# Fitting a minibinder to the MazF surface

The site on MazF, the toxin of the MazE–MazF toxin–antitoxin system, posed a problem of mixed chemistry. Its strands presented phenylalanine and proline close to arginine and lysine, with polar loops alongside. A binder had to cover nonpolar surface while accommodating charged groups, which are costly to take out of water.

Target sequence: MERFVKGDVVVVPFPFSDLSTVKRRPALVVAAPGGDDIILCQITSQQIRDRYAVGITEADFTEGTLRKSSNVRPNRLFSASTNLILYRAGHLNDPAVTSVIDRIIEILQAE

Starting 74-residue minibinder: SEERFEILKEMYREVMSDPSISEKRKELMREYYKAVEAHPDMYDFFLSLALGGIRGLLDWLEEEAEEDDDDDYQ

The predicted pose of the binder on its target:
Amino acid sequence: MERFVKGDVVVVPFPFSDLSTVKRRPALVVAAPGGDDIILCQITSQQIRDRYAVGITEADFTEGTLRKSSNVRPNRLFSASTNLILYRAGHLNDPAVTSVIDRIIEILQAE
Amino acid sequence: SEERFEILKEMYREVMSDPSISEKRKELMREYYKAVEAHPDMYDFFLSLALGGIRGLLDWLEEEAEEDDDDDYQ
Repeated sequence: MERFVKGDVVVVPFPFSDLSTVKRRPALVVAAPGGDDIILCQITSQQIRDRYAVGITEADFTEGTLRKSSNVRPNRLFSASTNLILYRAGHLNDPAVTSVIDRIIEILQAE
Repeated sequence: SEERFEILKEMYREVMSDPSISEKRKELMREYYKAVEAHPDMYDFFLSLALGGIRGLLDWLEEEAEEDDDDDYQ
């Protein structure tokens, strides 16, 4: 399988709708610690009011893009096998990735 | 594995038996658990969504239900 790296924006299936359809959602790779699993961060096109959300636009991509301006949500982490990933939609520039990682660290260090 | 399935099964039962949880949230939990049962090969993924507990999972499910359907990720 192709390897994914921190900063990749990938598309994963989200089977939360009815069982006859599976929705596809973007997510940011925030860590690839080895083995078959990667750590992902939710991306949504919804407006998010919490203080951790990181807005991303077309200008934040070094490769590819998303169709809508979106938010990365550092407080919404999950893991998945790389086999679950449908494809890579793009890659965020280093400043955008650093902003997300810094907010994840802030969350992990909060009391 | 059997232990992992028991964790999500117990969470499901707790949500369904809690009168303070709205019927909307209970329906979302039913759909989530149907997906868990239908996709045993994705069990670790479903478990990772629930690691923040019942409240966090229900918040996530509500937000996902309100997300616009985007078929352009095909």

All structures were computed, and each effect came from comparing predicted interfaces rather than from measurement. Every candidate was built on the incumbent, the best design up to that point, and judged against it. Substituted positions always belong to the binder.

## Lys34 to Met and Asp70 to Asn

This pair was predicted to be neutral. In helix 2, Lys34 had only grazed target Leu19, whereas methionine packed against it. In the acidic tail, Asp70 had brushed target Arg24 and Arg25, but asparagine found no lasting partner. Binder Met42 also left target Leu84, so gains and losses may have cancelled. The starting design remained the incumbent.

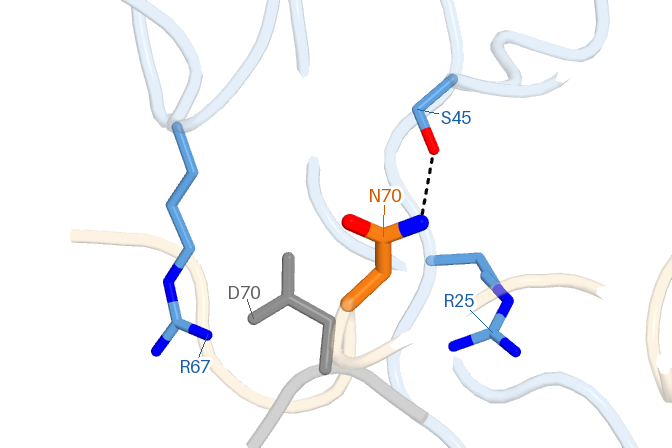
Asp70 to Asn is shown with target Arg25, Ser45 and Arg67, with the old side chain gray, the new one orange and target residues blue. The close-ups each come from a single predicted structure, whose polar contacts are dashed; some don't hold up in repeat predictions, and the text doesn't count them.

## Leu61 to Asp and Asp69 to Thr

Predicted affinity decreased, and the candidate could not be placed confidently on the target. Neither original residue had a steady target contact, so the contacts offered no explanation. Aspartate is a poor helix former and might have unsettled helix 4.

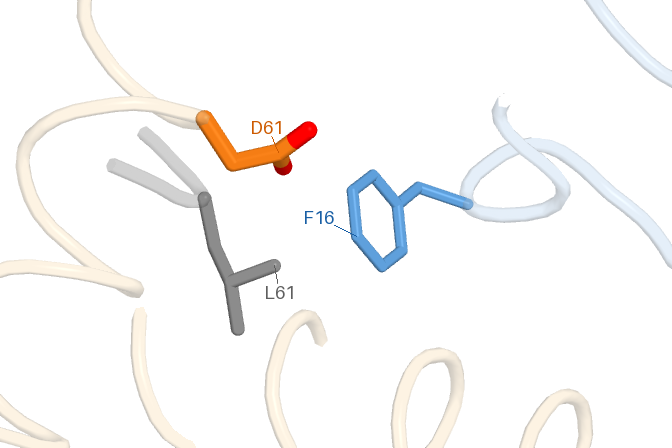
Leu61 to Asp is shown with target Phe16, the variant laid onto the earlier design's pose.

## Glu31 to Ile and Glu63 to His

Together these left predicted affinity essentially unchanged and were not retained. Position 31 went from grazing target Phe16 to packing against target Asp18. In helix 4, Glu63 had formed salt bridges with target Arg73 and Arg76; histidine instead packed against and hydrogen-bonded to target Thr44 and Gln46. One polar arrangement may have compensated for the other.

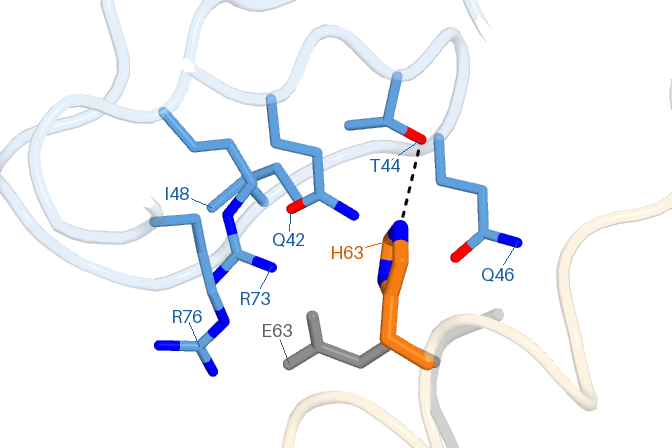
Glu63 to His is shown with target Thr44, Gln46, Arg73 and Arg76.

## Met42 to Leu and Trp60 to Asp

The combination was predicted to be deleterious, and no reliable binding arrangement emerged. Met42 had rested on target Leu84, and Trp60, in helix 4, on target Gln42, Arg76 and Phe78. Exchanging a broad indole ring for a small carboxylate was the likelier cause, although neither substitution was tested alone.

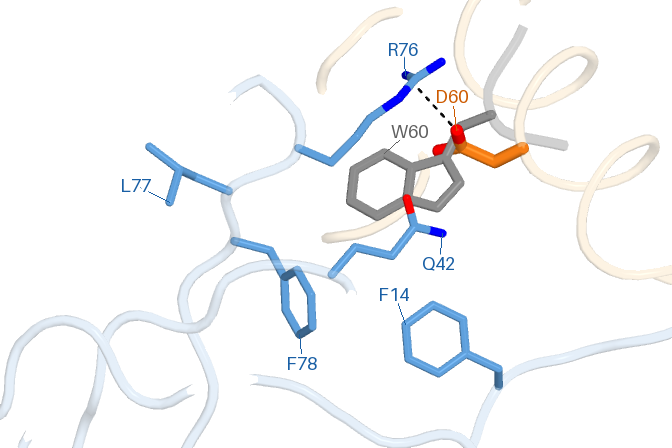
Trp60 to Asp is shown with target Phe14, Gln42, Arg76, Leu77 and Phe78.

## Phe46 to Tyr

This substitution was predicted to be neutral and was not kept. Both rings packed from helix 3 onto target Pro15, as aromatic faces often do against proline. The added hydroxyl gained no hydrogen bond to the target.

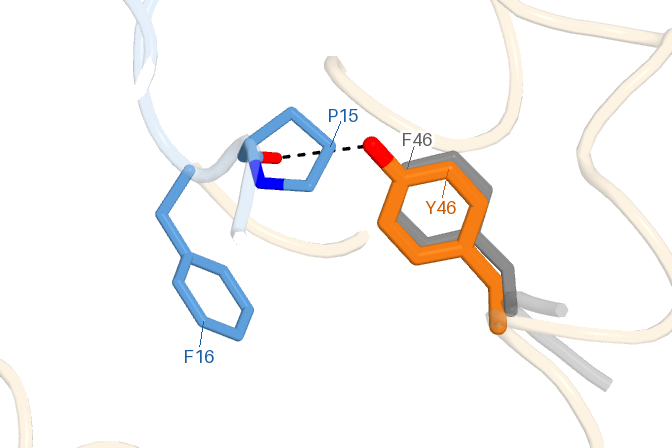
Phe46 to Tyr is shown with target Pro15 and Phe16.

## Phe45 to Met and Arg55 to Asn

Predicted affinity increased, and this candidate became the incumbent. In helix 3, Phe45 had packed against target Phe14, Phe78 and Leu84; methionine lay against target Phe78 and Ala80. Binder Trp60 also gained a hydrogen bond to target Gln42. A flexible side chain may have let the helices seat better. Position 55 made no steady contact in either form, but an indirect contribution remained possible.

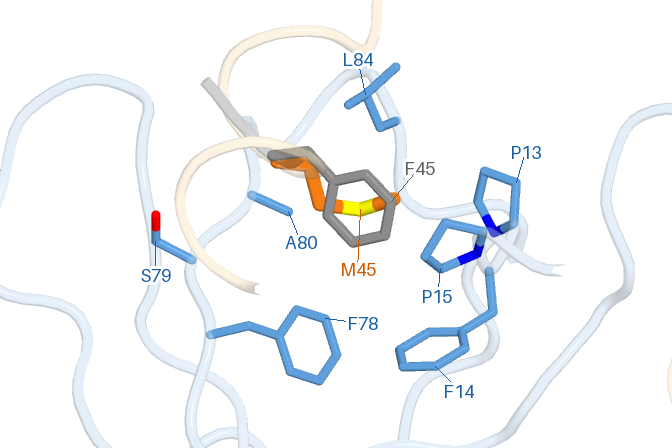
Phe45 to Met is shown with target Phe14, Phe78, Ala80 and Leu84.

## Asp41 to Val

Valine was predicted to be strongly deleterious. Asp41, in the loop before helix 3, had hardly touched target Leu84, while valine packed against it and target Asn83. However, binder Met45 lost target Ala80, and binder Phe46 and Leu49 lost target Pro15. The local gain apparently came at the expense of the neighboring helix.

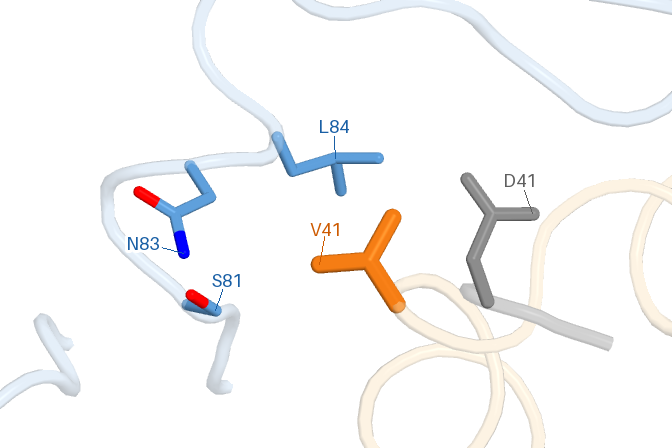
Asp41 to Val is shown with target Ser81, Asn83 and Leu84.

## Glu64 to Leu and Asp69 to Glu

This pair was predicted to be beneficial, and both substitutions were carried forward. In helix 4, Glu64 had lain against target Phe14 and Phe16, with a salt bridge to target Arg25 and a hydrogen bond to target Gln42. Leucine gave up the polar bonds and packed against both rings and Arg25, plausibly sparing the cost of burying a charge. Position 69 traded a salt bridge with target Lys23 for packing and a backbone hydrogen bond there. Binder Leu28 and Glu31 also settled onto target Phe16.

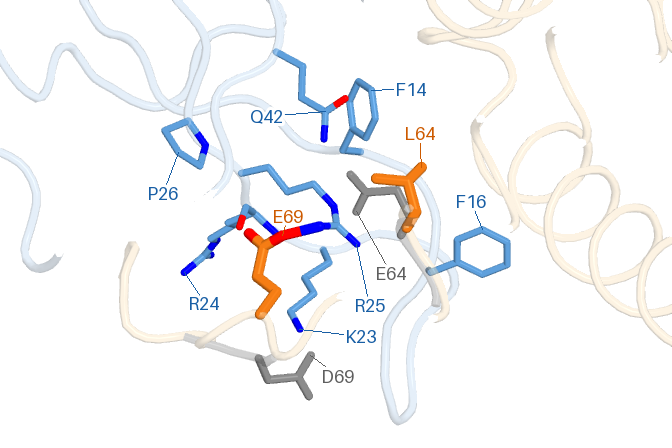
Glu64 to Leu and Asp69 to Glu are shown with target Phe14, Phe16, Lys23 and Arg25.

## Asp41 to Ala

Predicted affinity decreased sharply. Alanine, like aspartate, only skimmed target Leu84, yet binder His39 lost target Val22 and binder Met42 lost target Leu84. Since alanine and valine both fared poorly, bulk was an unlikely explanation. Aspartate may have shaped the loop or stabilized the start of helix 3.

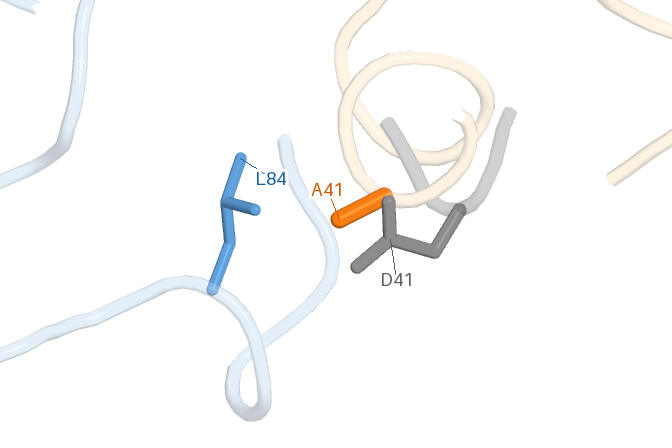
Asp41 to Ala is shown with target Leu84.

## Leu49 to Met

Methionine increased predicted affinity and joined the incumbent. Leu49, in helix 3, had packed against target Phe14, Pro15 and Phe78; methionine kept Phe14 and Pro15. Elsewhere, hydrogen bonds appeared from binder His39 to the backbone of target Ser20, from binder Asp71 to target Ser45, and from the backbone of binder Asp68 to target Lys23. The unbranched side chain may have improved the overall fit despite touching less.

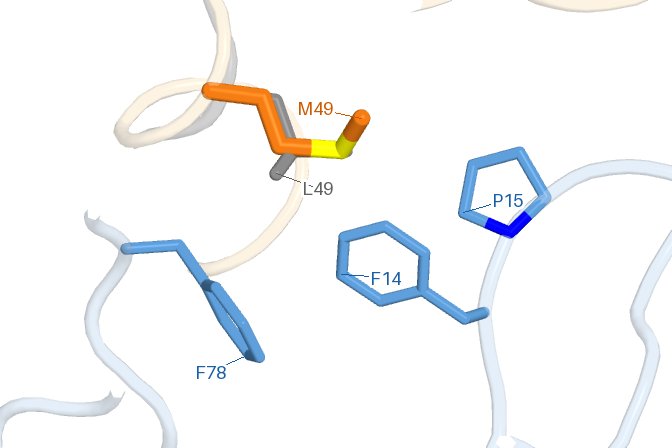
Leu49 to Met is shown with target Phe14, Pro15 and Phe78.

## Met45 to Phe and Asp71 to Trp

A large decrease in predicted affinity followed. Phe45 kept target Phe14 and Phe78 and exchanged target Ala80 for Pro15 and Leu84. In the tail, Trp71 spread across target Arg25, Pro26 and Ile43 to Ser45, sacrificing aspartate's hydrogen bond to Ser45 and salt bridge with target Lys68. Binder His39 lost its hydrogen bonds to target Ser20 and Thr21. Either ring could have disturbed the fit.

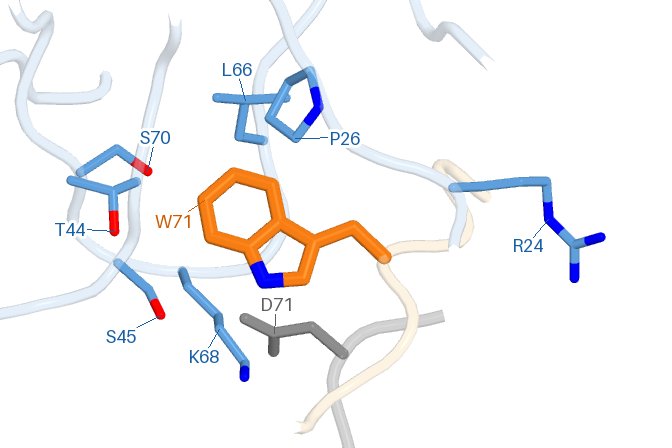
Asp71 to Trp is shown with target Pro26, Thr44, Ser45 and Lys68.

## Leu61 to Glu and Gln74 to Phe

These substitutions were predicted to be highly deleterious. Leu61 by now packed against target Phe16, a contact glutamate did not maintain. At the C-terminus, phenylalanine packed against target Val11, Arg24, Pro26 and Leu66, and the backbone hydrogen bond moved from target Tyr87 to Arg67. Binder Glu31 also left target Phe16, suggesting that extra tail packing could not make up for uncovering that ring.

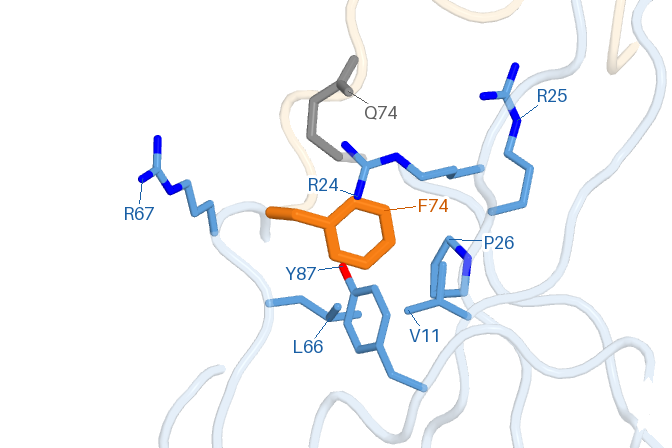
Gln74 to Phe is shown with target Val11, Arg24, Pro26, Leu66, Arg67 and Tyr87, the old binder laid onto the new pose.

## Glu27 to Lys and Phe46 to Tyr

Predicted affinity decreased with this combination. Position 27, in helix 2, had no stable target contact before or after. Tyr46 kept target Pro15 and added target Phe14, which binder Met45 lost. Tyrosine alone had been neutral earlier, so the charge reversal might have been responsible, but the surrounding binder had also changed since then.

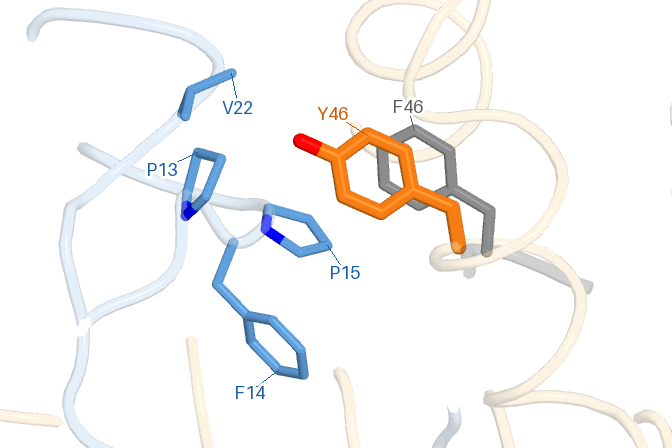
Phe46 to Tyr is shown with target Pro13, Phe14, Pro15 and Val22.

## Met49 to Tyr

Tyrosine was predicted to be markedly deleterious. It kept target Phe14 and Pro15 and reached target Phe78, as leucine had, but binder Ala35 and His39 lost their contacts with the target's Ser20–Thr21 loop. With methionine outranking both alternatives, this position appeared to favor flexibility over branching or bulk.

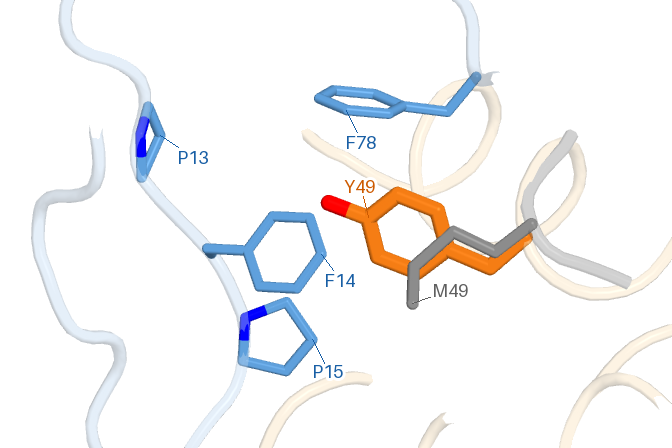
Met49 to Tyr is shown with target Phe14, Pro15 and Phe78.

## His39 to Thr

This loop substitution decreased predicted affinity. Histidine had hydrogen-bonded to target Thr21 and the backbone of target Ser20 while packing against target Val22. Threonine held none of these contacts, probably because it was too short. As a lone substitution, it gave direct support for the value of His39.

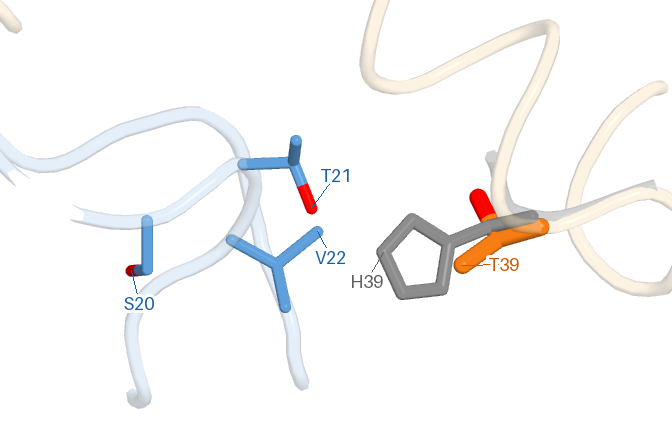
His39 to Thr is shown with target Ser20, Thr21 and Val22.

## Leu64 to Asp and Gln74 to Val

Predicted affinity decreased steeply. Asp64 formed a salt bridge with target Arg25 and still touched target Phe14, but lost leucine's packing on target Phe16 and Arg25. Val74 kept the backbone hydrogen bond to target Tyr87 and added packing on target Val11 and Pro26. Placing a charge beside the aromatic rings was the more plausible liability.

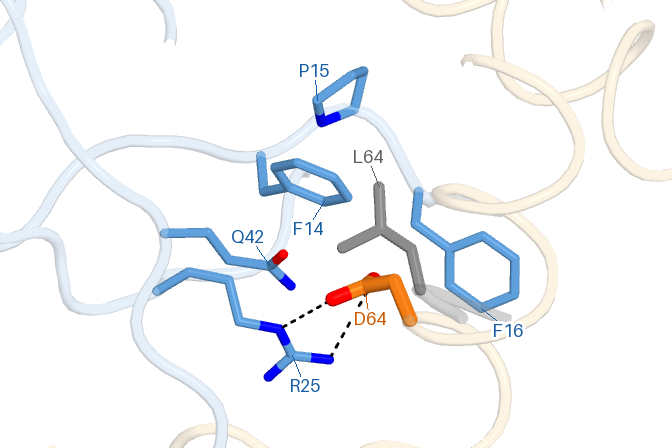
Leu64 to Asp is shown with target Phe14, Phe16 and Arg25.

## Tyr32 to Gly and Glu66 to Asn

The pair was predicted to be strongly deleterious, although direct contacts changed little. Tyr32 had only brushed target Pro15 and Phe16, and glycine still brushed Pro15. Position 66 kept its backbone hydrogen bond to target Gln46. Binder Ala35 and His39 lost their hold on target Thr21, perhaps because removing the ring loosened helix 2.

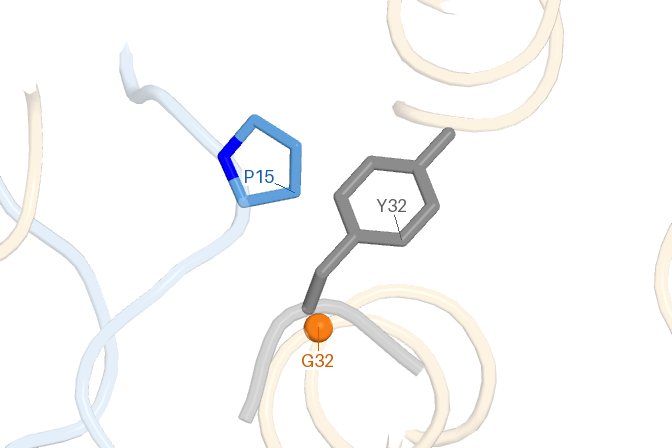
Tyr32 to Gly is shown with target Pro15.

## Tyr32 to Met

Methionine produced a large decrease in predicted affinity. It made no persistent target contact, and binder Ala35 and His39 again lost their contacts with target Thr21. Because methionine suits helices well, helix propensity could not explain both results at this position. The tyrosine ring more likely supported the binder's own packing.

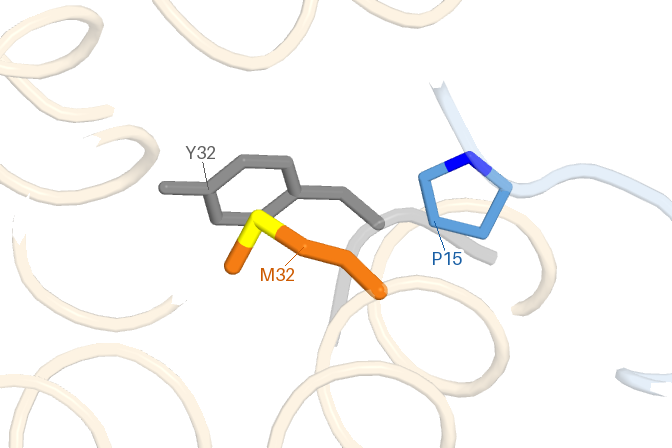
Tyr32 to Met is shown with target Pro15.

## Leu28 to Tyr and Leu64 to Glu

These substitutions were predicted to be deleterious. Tyr28 gave up leucine's packing on target Phe16 and merely grazed target Ser17. Glu64 regained its salt bridge with target Arg25 and hydrogen bond to target Gln42, but it too lost Phe16. The polar bonds apparently did not repay that loss, though the two substitutions could not be separated.

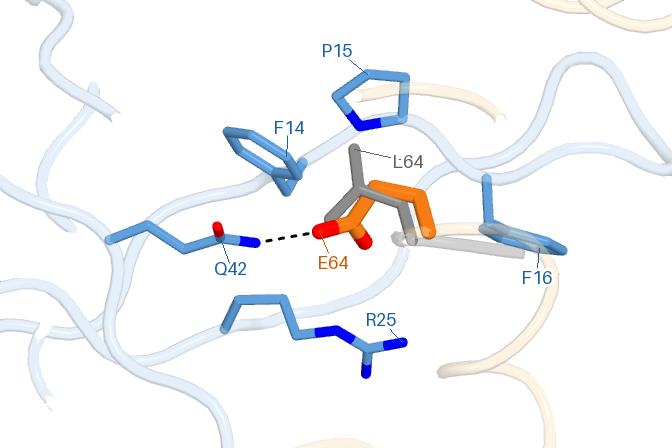
Leu64 to Glu is shown with target Phe14, Phe16, Arg25 and Gln42.

## What the predictions favored on MazF

The best design carried Phe45 to Met, Arg55 to Asn, Glu64 to Leu, Asp69 to Glu and Leu49 to Met. Its predicted affinity was far higher than the starting design's, and its interface was modelled with confidence.

Final sequence: SEERFEILKEMYREVMSDPSISEKRKELMREYYKAVEAHPDMYDMFLSMALGGINGLLDWLEELAEEDEDDDYQ

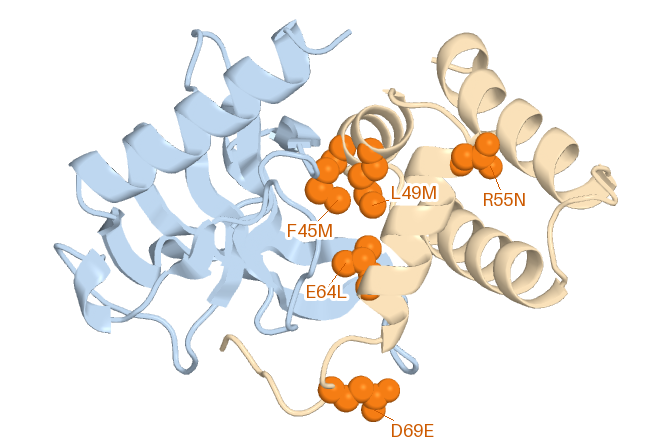
The final complex is shown with the target pale blue, the binder pale orange and side chains that differ from the start as orange spheres.

The predictions favored nonpolar cover over target Phe14, Pro15, Phe16 and Phe78. The binder supplied flexible methionines at 45 and 49, aromatic rings at 46 and 60, and leucines at 28, 61 and 64. Among the retained substitutions, only Met49 was shown to help on its own.

Around that core, the favored design matched polar groups to specific partners. Binder His39 held the target's Ser20–Val22 loop, and binder Glu63, Glu67 and Asp71 paired with target Arg73 and Arg76, Arg25, and Lys68, respectively. In the tail, binder Tyr73 packed against target Val11, Arg24, Pro26 and Leu66.

The predictions argued against a bulky ring at binder position 49 and, on the evidence of paired substitutions, against acids at 60, 61 or 64. Extra hydrophobic packing from the tail did not rescue any candidate that carried it. They also favored keeping binder Tyr32 and Asp41, which scarcely touched the target but probably held the contacting residues in place.